Reading a nanobody interface with a LuxR-type helix-turn-helix domain

The target, an HTH luxR-type domain-containing protein from Cyanophyceae (possibly just one domain of it), has this sequence: MLILTKREAEVLFWIAKDKSNAGIAKVLGCSEGTIRKHLKPLYEKLGVQTRTGAVMVTLTKLGLLIR

The starting binder is a nanobody: QVQLVESGGGLVQAGGSLRLSCAVSGRTSSIRAVGWFRQAPGKEREFVATIIWSTGFALYADSVKGRFTISRDTAKNMVFLQMNSLKIEDTALYYCAVNQDPNPFAPLVIDAYDYWGQGTQVTVSS

Predicted structure:
Amino acid sequence: MLILTKREAEVLFWIAKDKSNAGIAKVLGCSEGTIRKHLKPLYEKLGVQTRTGAVMVTLTKLGLLIR
Amino acid sequence: QVQLVESGGGLVQAGGSLRLSCAVSGRTSSIRAVGWFRQAPGKEREFVATIIWSTGFALYADSVKGRFTISRDTAKNMVFLQMNSLKIEDTALYYCAVNQDPNPFAPLVIDAYDYWGQGTQVTVSS
């Protein structure tokens, strides 16, 4: 059911490393606006409102958090 | 380079069981996940199940939870899909695929599965 794009997985990785949208944009070689464009559909598919929520839900799904 | 060979497909009546096998060979030291996918005629390829290689943690599509079980044998580089309580809608060509992407979220990314087998046909009849 839950499927990520490659870019969504990259963005989530750097969010988990505590990078800002600007920091992620620099690492990935794109604009901050491009990062925001990736985040909106990601939040919708994960059913979350925040970047912390996005990381926590996804890590839970992968069995990488204590449940 | 990684090679995958599926086996165990066939014709089975609804309610029956099959066990699929996937042999992974070649450069296997970087395996992060091995997954099963399926494609019915005229439909998009869909995720079925994946197993995280290091931990054995399994992820399932909602449509197969409770009926299918993925498992692995790390010594033999083999992955299995036990399919129970088969339904007509499970009819498809079943593929195994290897994910070597070190990103911890990559097991959820179809495009991160870089090596695919040729597939084994599962046909469920009434």

The site joins two stretches of the target: Leu2 to Phe13, running from the N-terminal loop into a helix, and Thr58 to Gly63, where a C-terminal helix ends. The binder's CDR3 lies across both, while its CDR2 meets the second. Numbering is sequential along each chain, with no antibody scheme applied.

All structures and effects on binding here come from a computer model, and none is measured. Each variant is compared with the baseline, the best design up to that point.

What happens if we combine D101E and V109I in CDR3? Prediction: the pair is severely damaging. In the baseline, binder Asp101 only grazes target Lys6, while Val109 rests on target Leu4, Thr5 and Lys6. Both mutations add just one carbon, yet the model finds no reliable way to place the variant. Crowding at 109 is possible, but we cannot separate the two changes.

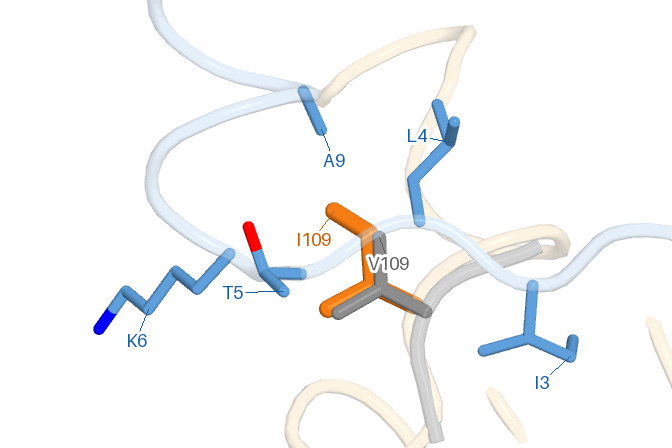
V109I beside target Leu4, Thr5 and Lys6, with the old side chain gray, the new one orange and target residues blue. These views use one predicted model apiece and draw its polar contacts as dashes; the discussion ignores those that don't recur across predictions.

Can CDR3 exchange a leucine for its isomer, L108I? Prediction: this does heavy damage. Binder Leu108 lies against target Leu2, Leu4 and Leu62, and its backbone hydrogen-bonds to that of Leu4. Isoleucine keeps the bond and most partners, trading Leu2 for Met1. So small a shift hardly explains the loss, though branching closer to the backbone may fit poorly here.

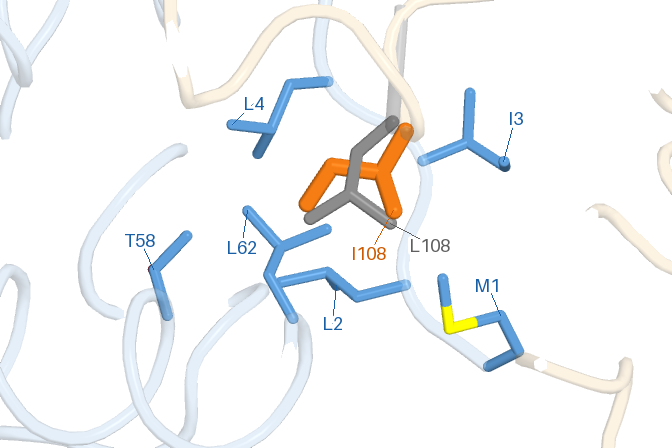
L108I among target Met1, Leu2, Leu4 and Leu62.

What about F57S, which removes an aromatic ring from CDR2? Prediction: it is tolerated, with essentially no change, and the baseline stays. Binder Phe57 covers target Leu62 and Gly63, which serine scarcely reaches. Meanwhile, binder Leu59 picks up target Lys61. Either the ring contributes little or that new contact compensates.

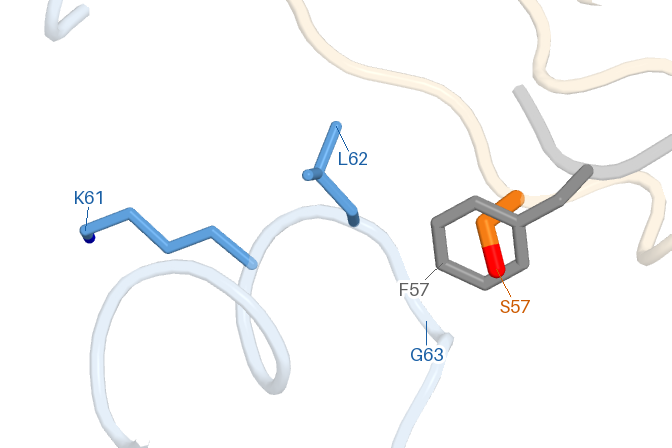
F57S next to target Lys61, Leu62 and Gly63.

Suppose we make F57D along with D111Y in CDR3? Prediction: the combination is highly damaging. Binder Phe57, against target Leu62 and Gly63, becomes an acid, and Asp111, which brushes target Lys6, becomes a bulky aromatic. No dependable complex emerges, so there are no new contacts to read, and either mutation could be responsible.

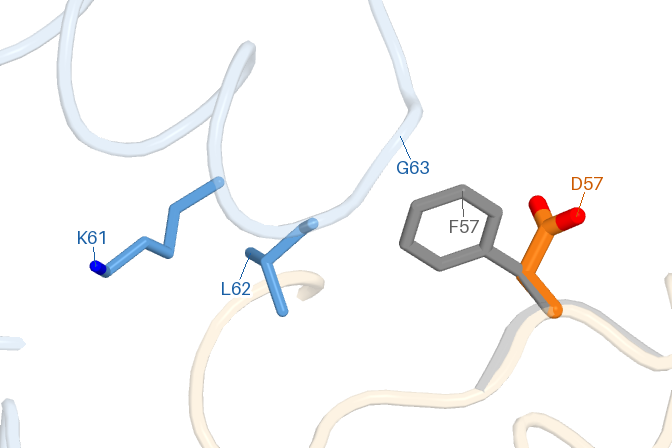
F57D near target Lys61, Leu62 and Gly63, with the variant overlaid on the baseline pose.

How does F57N fare together with R32N in CDR1? Prediction: the pair is advantageous and becomes the baseline. Binder position 32 has no lasting target contact with either residue. Asn57 retains Leu62 and Gly63 and adds a hydrogen bond to the backbone of target Lys61. Helix ends expose carbonyl oxygens, which plausibly suits an amide donor, although R32N may also contribute.

The surroundings adjust too. Binder Thr55 now hydrogen-bonds to the target's Leu62 backbone, and framework Phe37 meets target Leu2. Binder Phe47, Asn103 and Leu108 let go of target Ile3, Phe13 and Leu2, respectively.

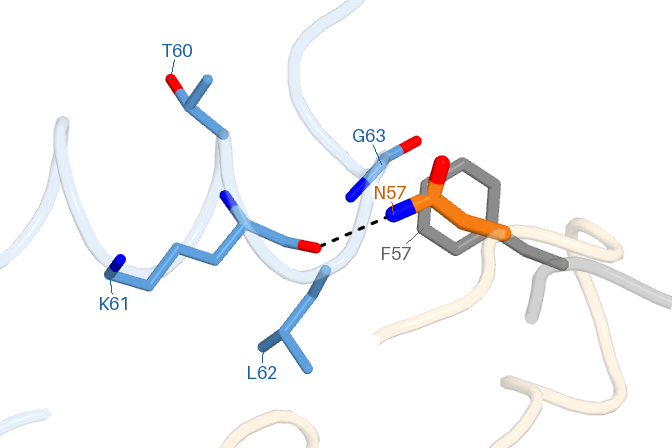
F57N alongside target Thr60, Lys61, Leu62 and Gly63.

Would an amide serve in CDR3, as L108N? Prediction: the damage is large. Binder Leu108 now spans target Leu4, Thr58 and Leu62, with backbone bonds to Ile3 and Leu4. Asparagine holds on to Leu4 and bonds to the Leu2 backbone, but loses the others, and the binder shifts. A new hydrogen bond apparently cannot replace this nonpolar bridge.

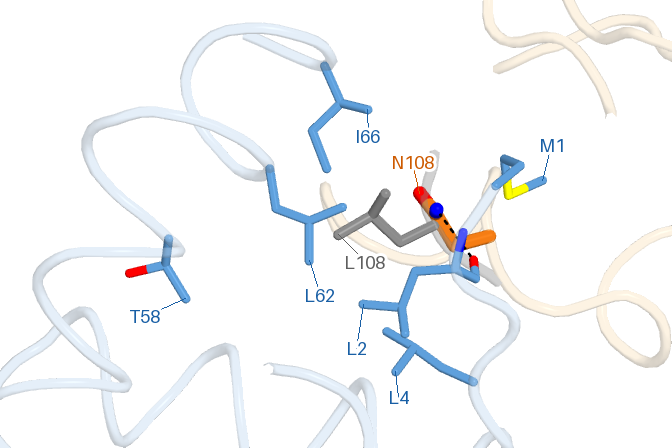
L108N with target Leu2, Leu4, Thr58 and Leu62.

What if N57D turns the CDR2 amide into an acid? Prediction: this is damaging. Aspartate keeps contact with target Gly63 but loses Leu62 and the bond to the Lys61 backbone. Binder Thr55 loses its bond to Leu62 as well. The two side chains have nearly the same shape, so the likely problem is that a carboxylate cannot donate a hydrogen bond and is repelled by carbonyl oxygens.

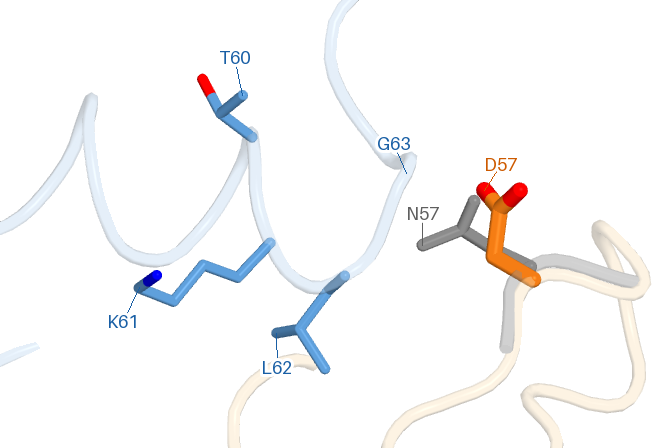
N57D facing target Lys61, Leu62 and Gly63.

Where do I110V and Y113Q, both in CDR3, take us? Prediction: together they prove damaging. Binder Ile110 and Tyr113 both touch target Leu2. Valine moves to target Ile3, glutamine makes no steady contact, and framework Phe37 and Phe47 also leave Leu2. Losing this whole hydrophobic cluster may outweigh the small gains elsewhere, but neither mutation is tested alone.

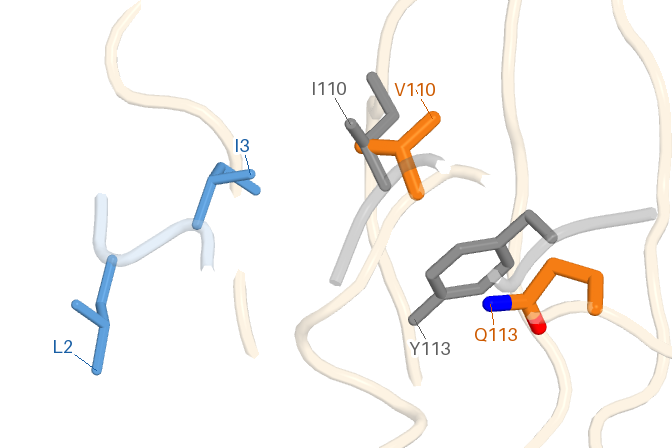
I110V and Y113Q near target Leu2 and Ile3.

What follows from S54T in CDR2 with F105L in CDR3? Prediction: severe damage, and no trustworthy placement of the binder. Its Ser54 only skims target Leu64, whereas Phe105 sits among target Ala9, Leu12, Phe13, Ala16, Thr58 and Leu59. Leucine may underfill that pocket between the helices, though S54T cannot be cleared.

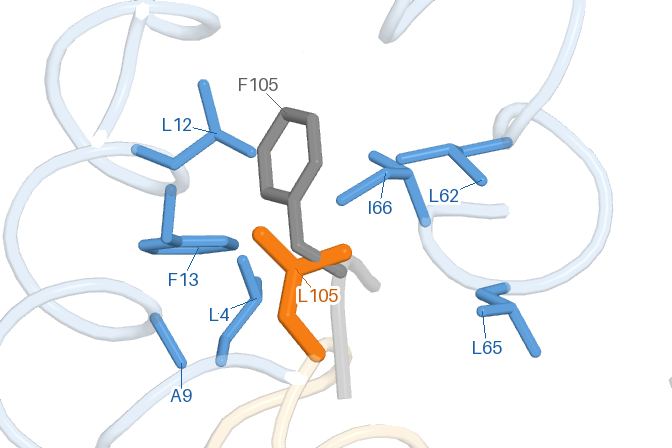
F105L amid target Ala9, Leu12, Phe13 and Leu62.

Can a shorter polar residue stand in within CDR3, as N103S? Prediction: the mutation is strongly damaging. Binder Asn103 rests on target Ala9 and hydrogen-bonds to its backbone. Serine makes no stable contact, probably for lack of reach. Binder Phe105 also loses Ala9, and Leu108 its backbone bond to target Ile3, suggesting that Asn103 helps position the loop.

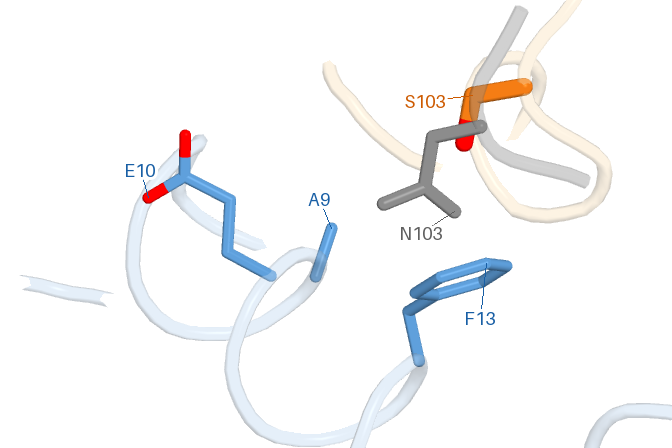
N103S opposite target Ala9, Glu10 and Phe13.

And Q100T, earlier in CDR3? Prediction: it is advantageous, so we carry it forward. Neither glutamine nor threonine steadily touches the target here. Elsewhere, binder Thr55 gains target Gly63 and Leu64, while Asp111 leaves target Lys6. An effect on loop shape is conceivable, but the contacts offer no direct explanation.

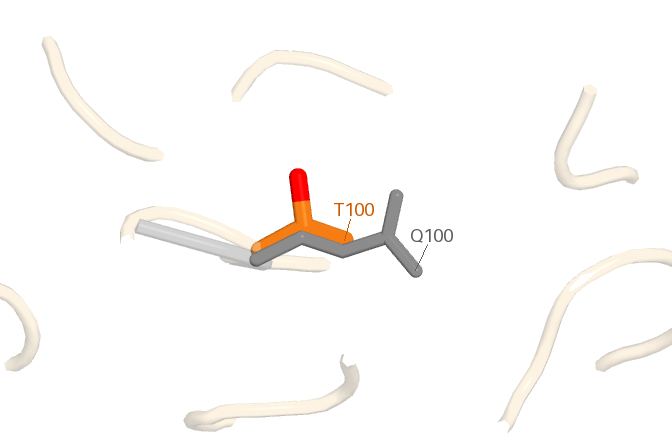
Q100T, with no target residue near enough to be shown.

What does a positive charge do in CDR3, with V109K? Prediction: it is very damaging. Binder Val109 nestles against target Leu4, Thr5 and Lys6, but the lysine variant cannot be placed with confidence. A long, charged chain may be too big for this spot, and could also repel Lys6.

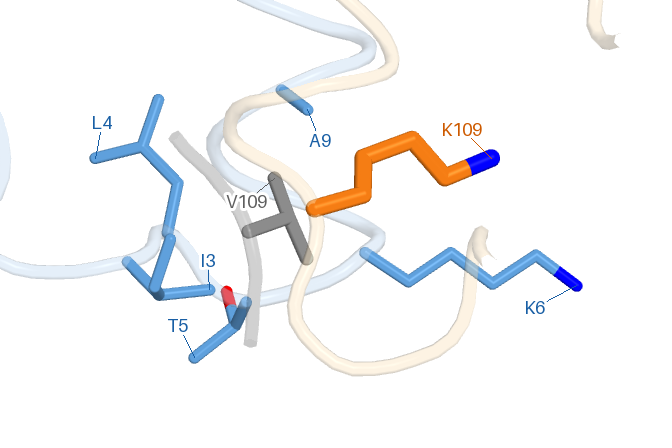
V109K by target Leu4, Thr5 and Lys6.

How about a longer amide at binder position 108, L108Q? Prediction: major damage results. Glutamine keeps target Leu4 and Leu62 and bonds to the Leu2 backbone, but gives up Thr58 and the backbone pairing with Ile3. Framework Phe37 and Phe47 lose target Leu2. Taken with isoleucine and asparagine, this suggests that the site favors both leucine's shape and its nonpolar character.

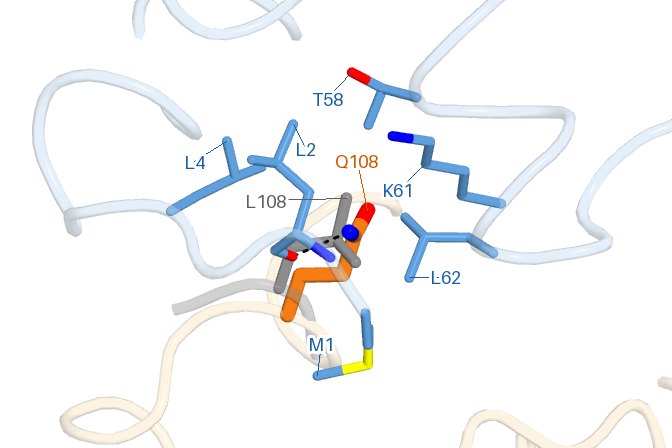
L108Q among target Leu2, Leu4, Thr58 and Leu62.

What if I52T in CDR2 accompanies F105Y? Prediction: this pairing is badly damaging. Binder Ile52 leans on target Leu62, which threonine hardly touches. Tyr105 stays in the pocket but loses target Ala16 and Leu62, with no hydrogen bond seen for its hydroxyl. Reduced cover of Leu62 and an unpaired polar group are both plausible costs.

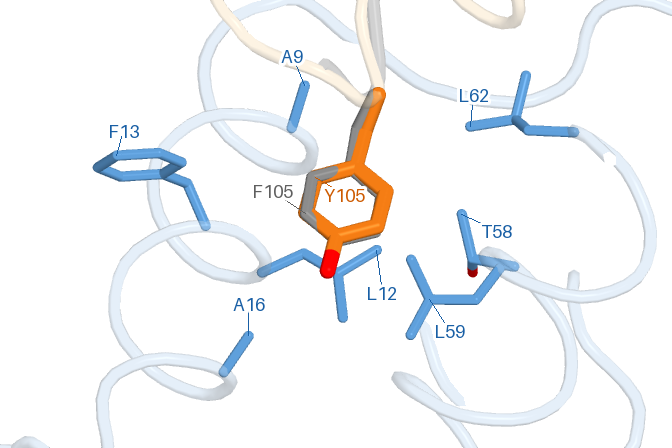
F105Y surrounded by target Ala9, Leu12, Phe13, Ala16, Leu59 and Leu62.

How do N103T and I110M behave together in CDR3? Prediction: they are damaging by a wide margin. Binder Thr103 lacks asparagine's bond to target Ala9, and Met110 leaves target Leu2, only grazing Leu4. Binder Phe105 loses target Ala16 and Leu59. A new salt bridge from binder Asp101 to target Lys6 evidently does not make up the difference. The result resembles N103S, although I110M may share the blame.

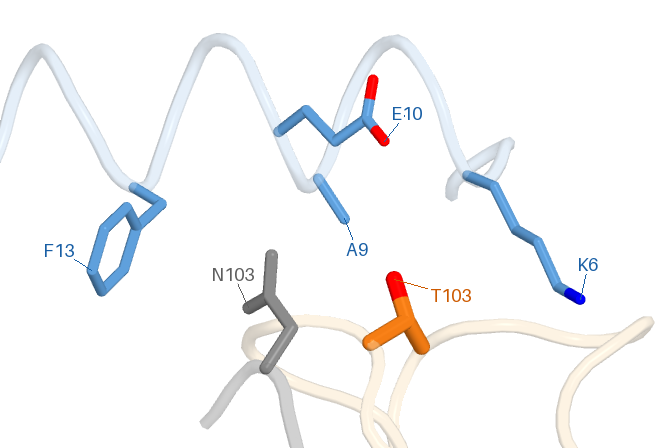
N103T close to target Lys6, Ala9 and Glu10.

What happens with Y113E, an acid late in CDR3? Prediction: it is tolerated, about level with the baseline, which we keep. Glutamate all but loses tyrosine's contact with target Leu2, while binder Ile110 gains target Ile3 and a backbone bond to Leu4. The ring seems dispensable, so its removal alone may not explain the earlier I110V and Y113Q result.

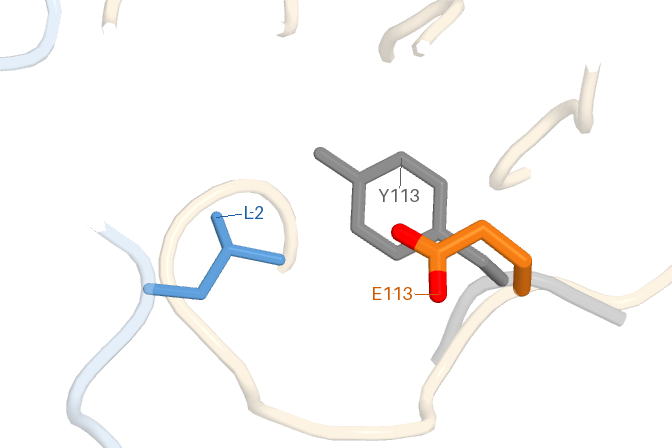
Y113E beside target Leu2.

Can we lengthen two side chains at once, with I52R and N103Q? Prediction: the variant is heavily damaging. Binder Gln103 preserves the bond to target Ala9 and adds contact with Glu10. Arg52 abandons target Leu62 for Ile66 and the Leu65 backbone. The binder moves, losing its framework contacts with target Leu2 and the bond from its Thr55 to Leu62. That displacement may be the cost, but we cannot assign it to one mutation.

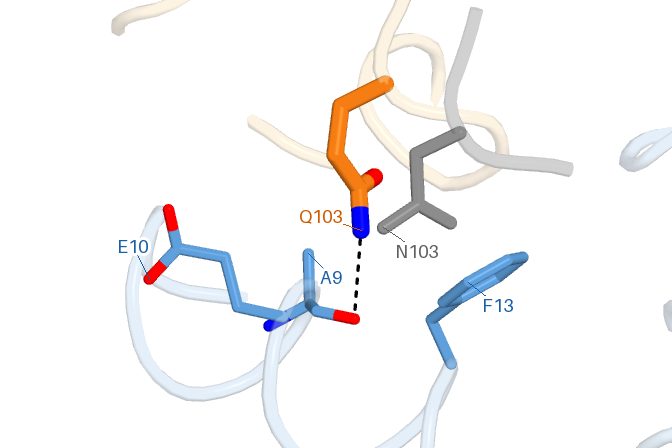
N103Q with target Ala9, Glu10 and Phe13.

What about the CDR3 neighbors P107H and L108N together? Prediction: they cause great damage, leaving no credible model of the complex. In the baseline, binder Pro107 and Leu108 both press on target Leu62, and proline also restrains the loop. L108N fares very poorly alone, so we learn little about histidine itself.

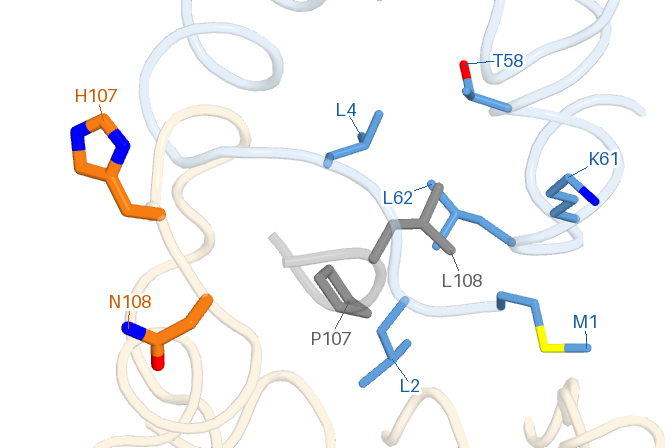
L108N and P107H near target Leu4, Thr58 and Leu62, with the variant superimposed on the baseline pose.

What comes of T55Y and N57R in CDR2, plus F105W in CDR3? Prediction: the trio is advantageous and becomes the baseline. Binder Tyr55 keeps the bond to the target's Leu62 backbone and the contact with Leu64, though not Gly63. Arg57 bonds to the backbone of target Thr60 as well as Lys61, as befits a long, positive donor at a helix end. Trp105 retains all of phenylalanine's partners, adds target Leu4 and hydrogen-bonds to Thr58. Fuller pocket packing and extra bonds probably help, but no variant isolates any of the three.

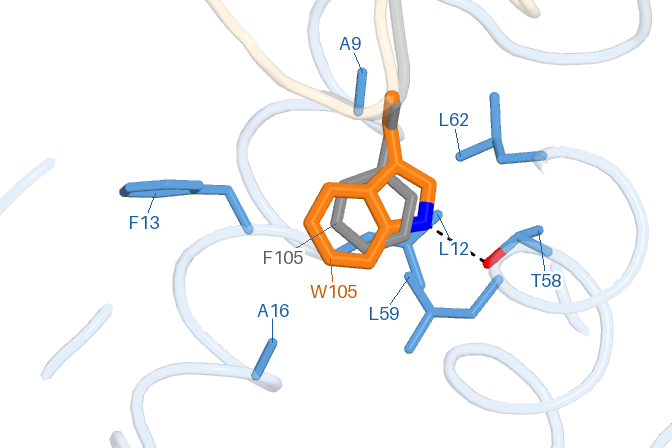
F105W within target Ala9, Leu12, Phe13, Ala16, Thr58, Leu59 and Leu62.

This variant is the best overall. It carries R32N, T55Y, F57R, Q100T and F105W relative to the start, and is predicted to bind far better, with a confidently modelled interface: QVQLVESGGGLVQAGGSLRLSCAVSGRTSSINAVGWFRQAPGKEREFVATIIWSYGRALYADSVKGRFTISRDTAKNMVFLQMNSLKIEDTALYYCAVNTDPNPWAPLVIDAYDYWGQGTQVTVSS

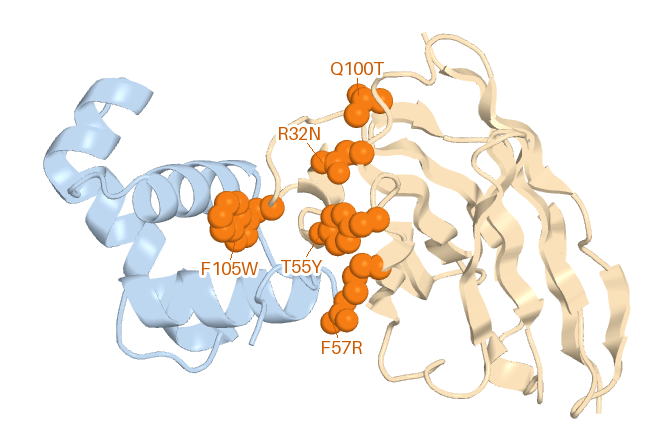
The final complex, with the target pale blue, the binder pale orange and side chains that differ from the start as orange spheres.

So what does this target want? The predictions favor a large aromatic at binder position 105, filling the pocket between the target's helices, with tryptophan in the best design. They favor leucine at 108, bridging target Leu4, Thr58 and Leu62, compact valine at 109, and asparagine at 103 to reach the Ala9 backbone. In CDR2 they favor hydrogen-bond donors at 55 and 57 for the backbone of target Thr60 to Leu62. Nonpolar cover of target Leu62 by binder Ile52 and Pro107, and of target Leu2 by binder Phe37, Phe47 and Ile110, looks worth keeping, though the evidence is less direct. Threonine is favored at 100 for unclear reasons, and 113 has some latitude.

The predictions argue against an acid at 57, a shorter side chain at 103, lysine at 109, and an amide or even isoleucine at 108. New polar contacts are not expected to pay when they come at the expense of the hydrophobic core of the interface.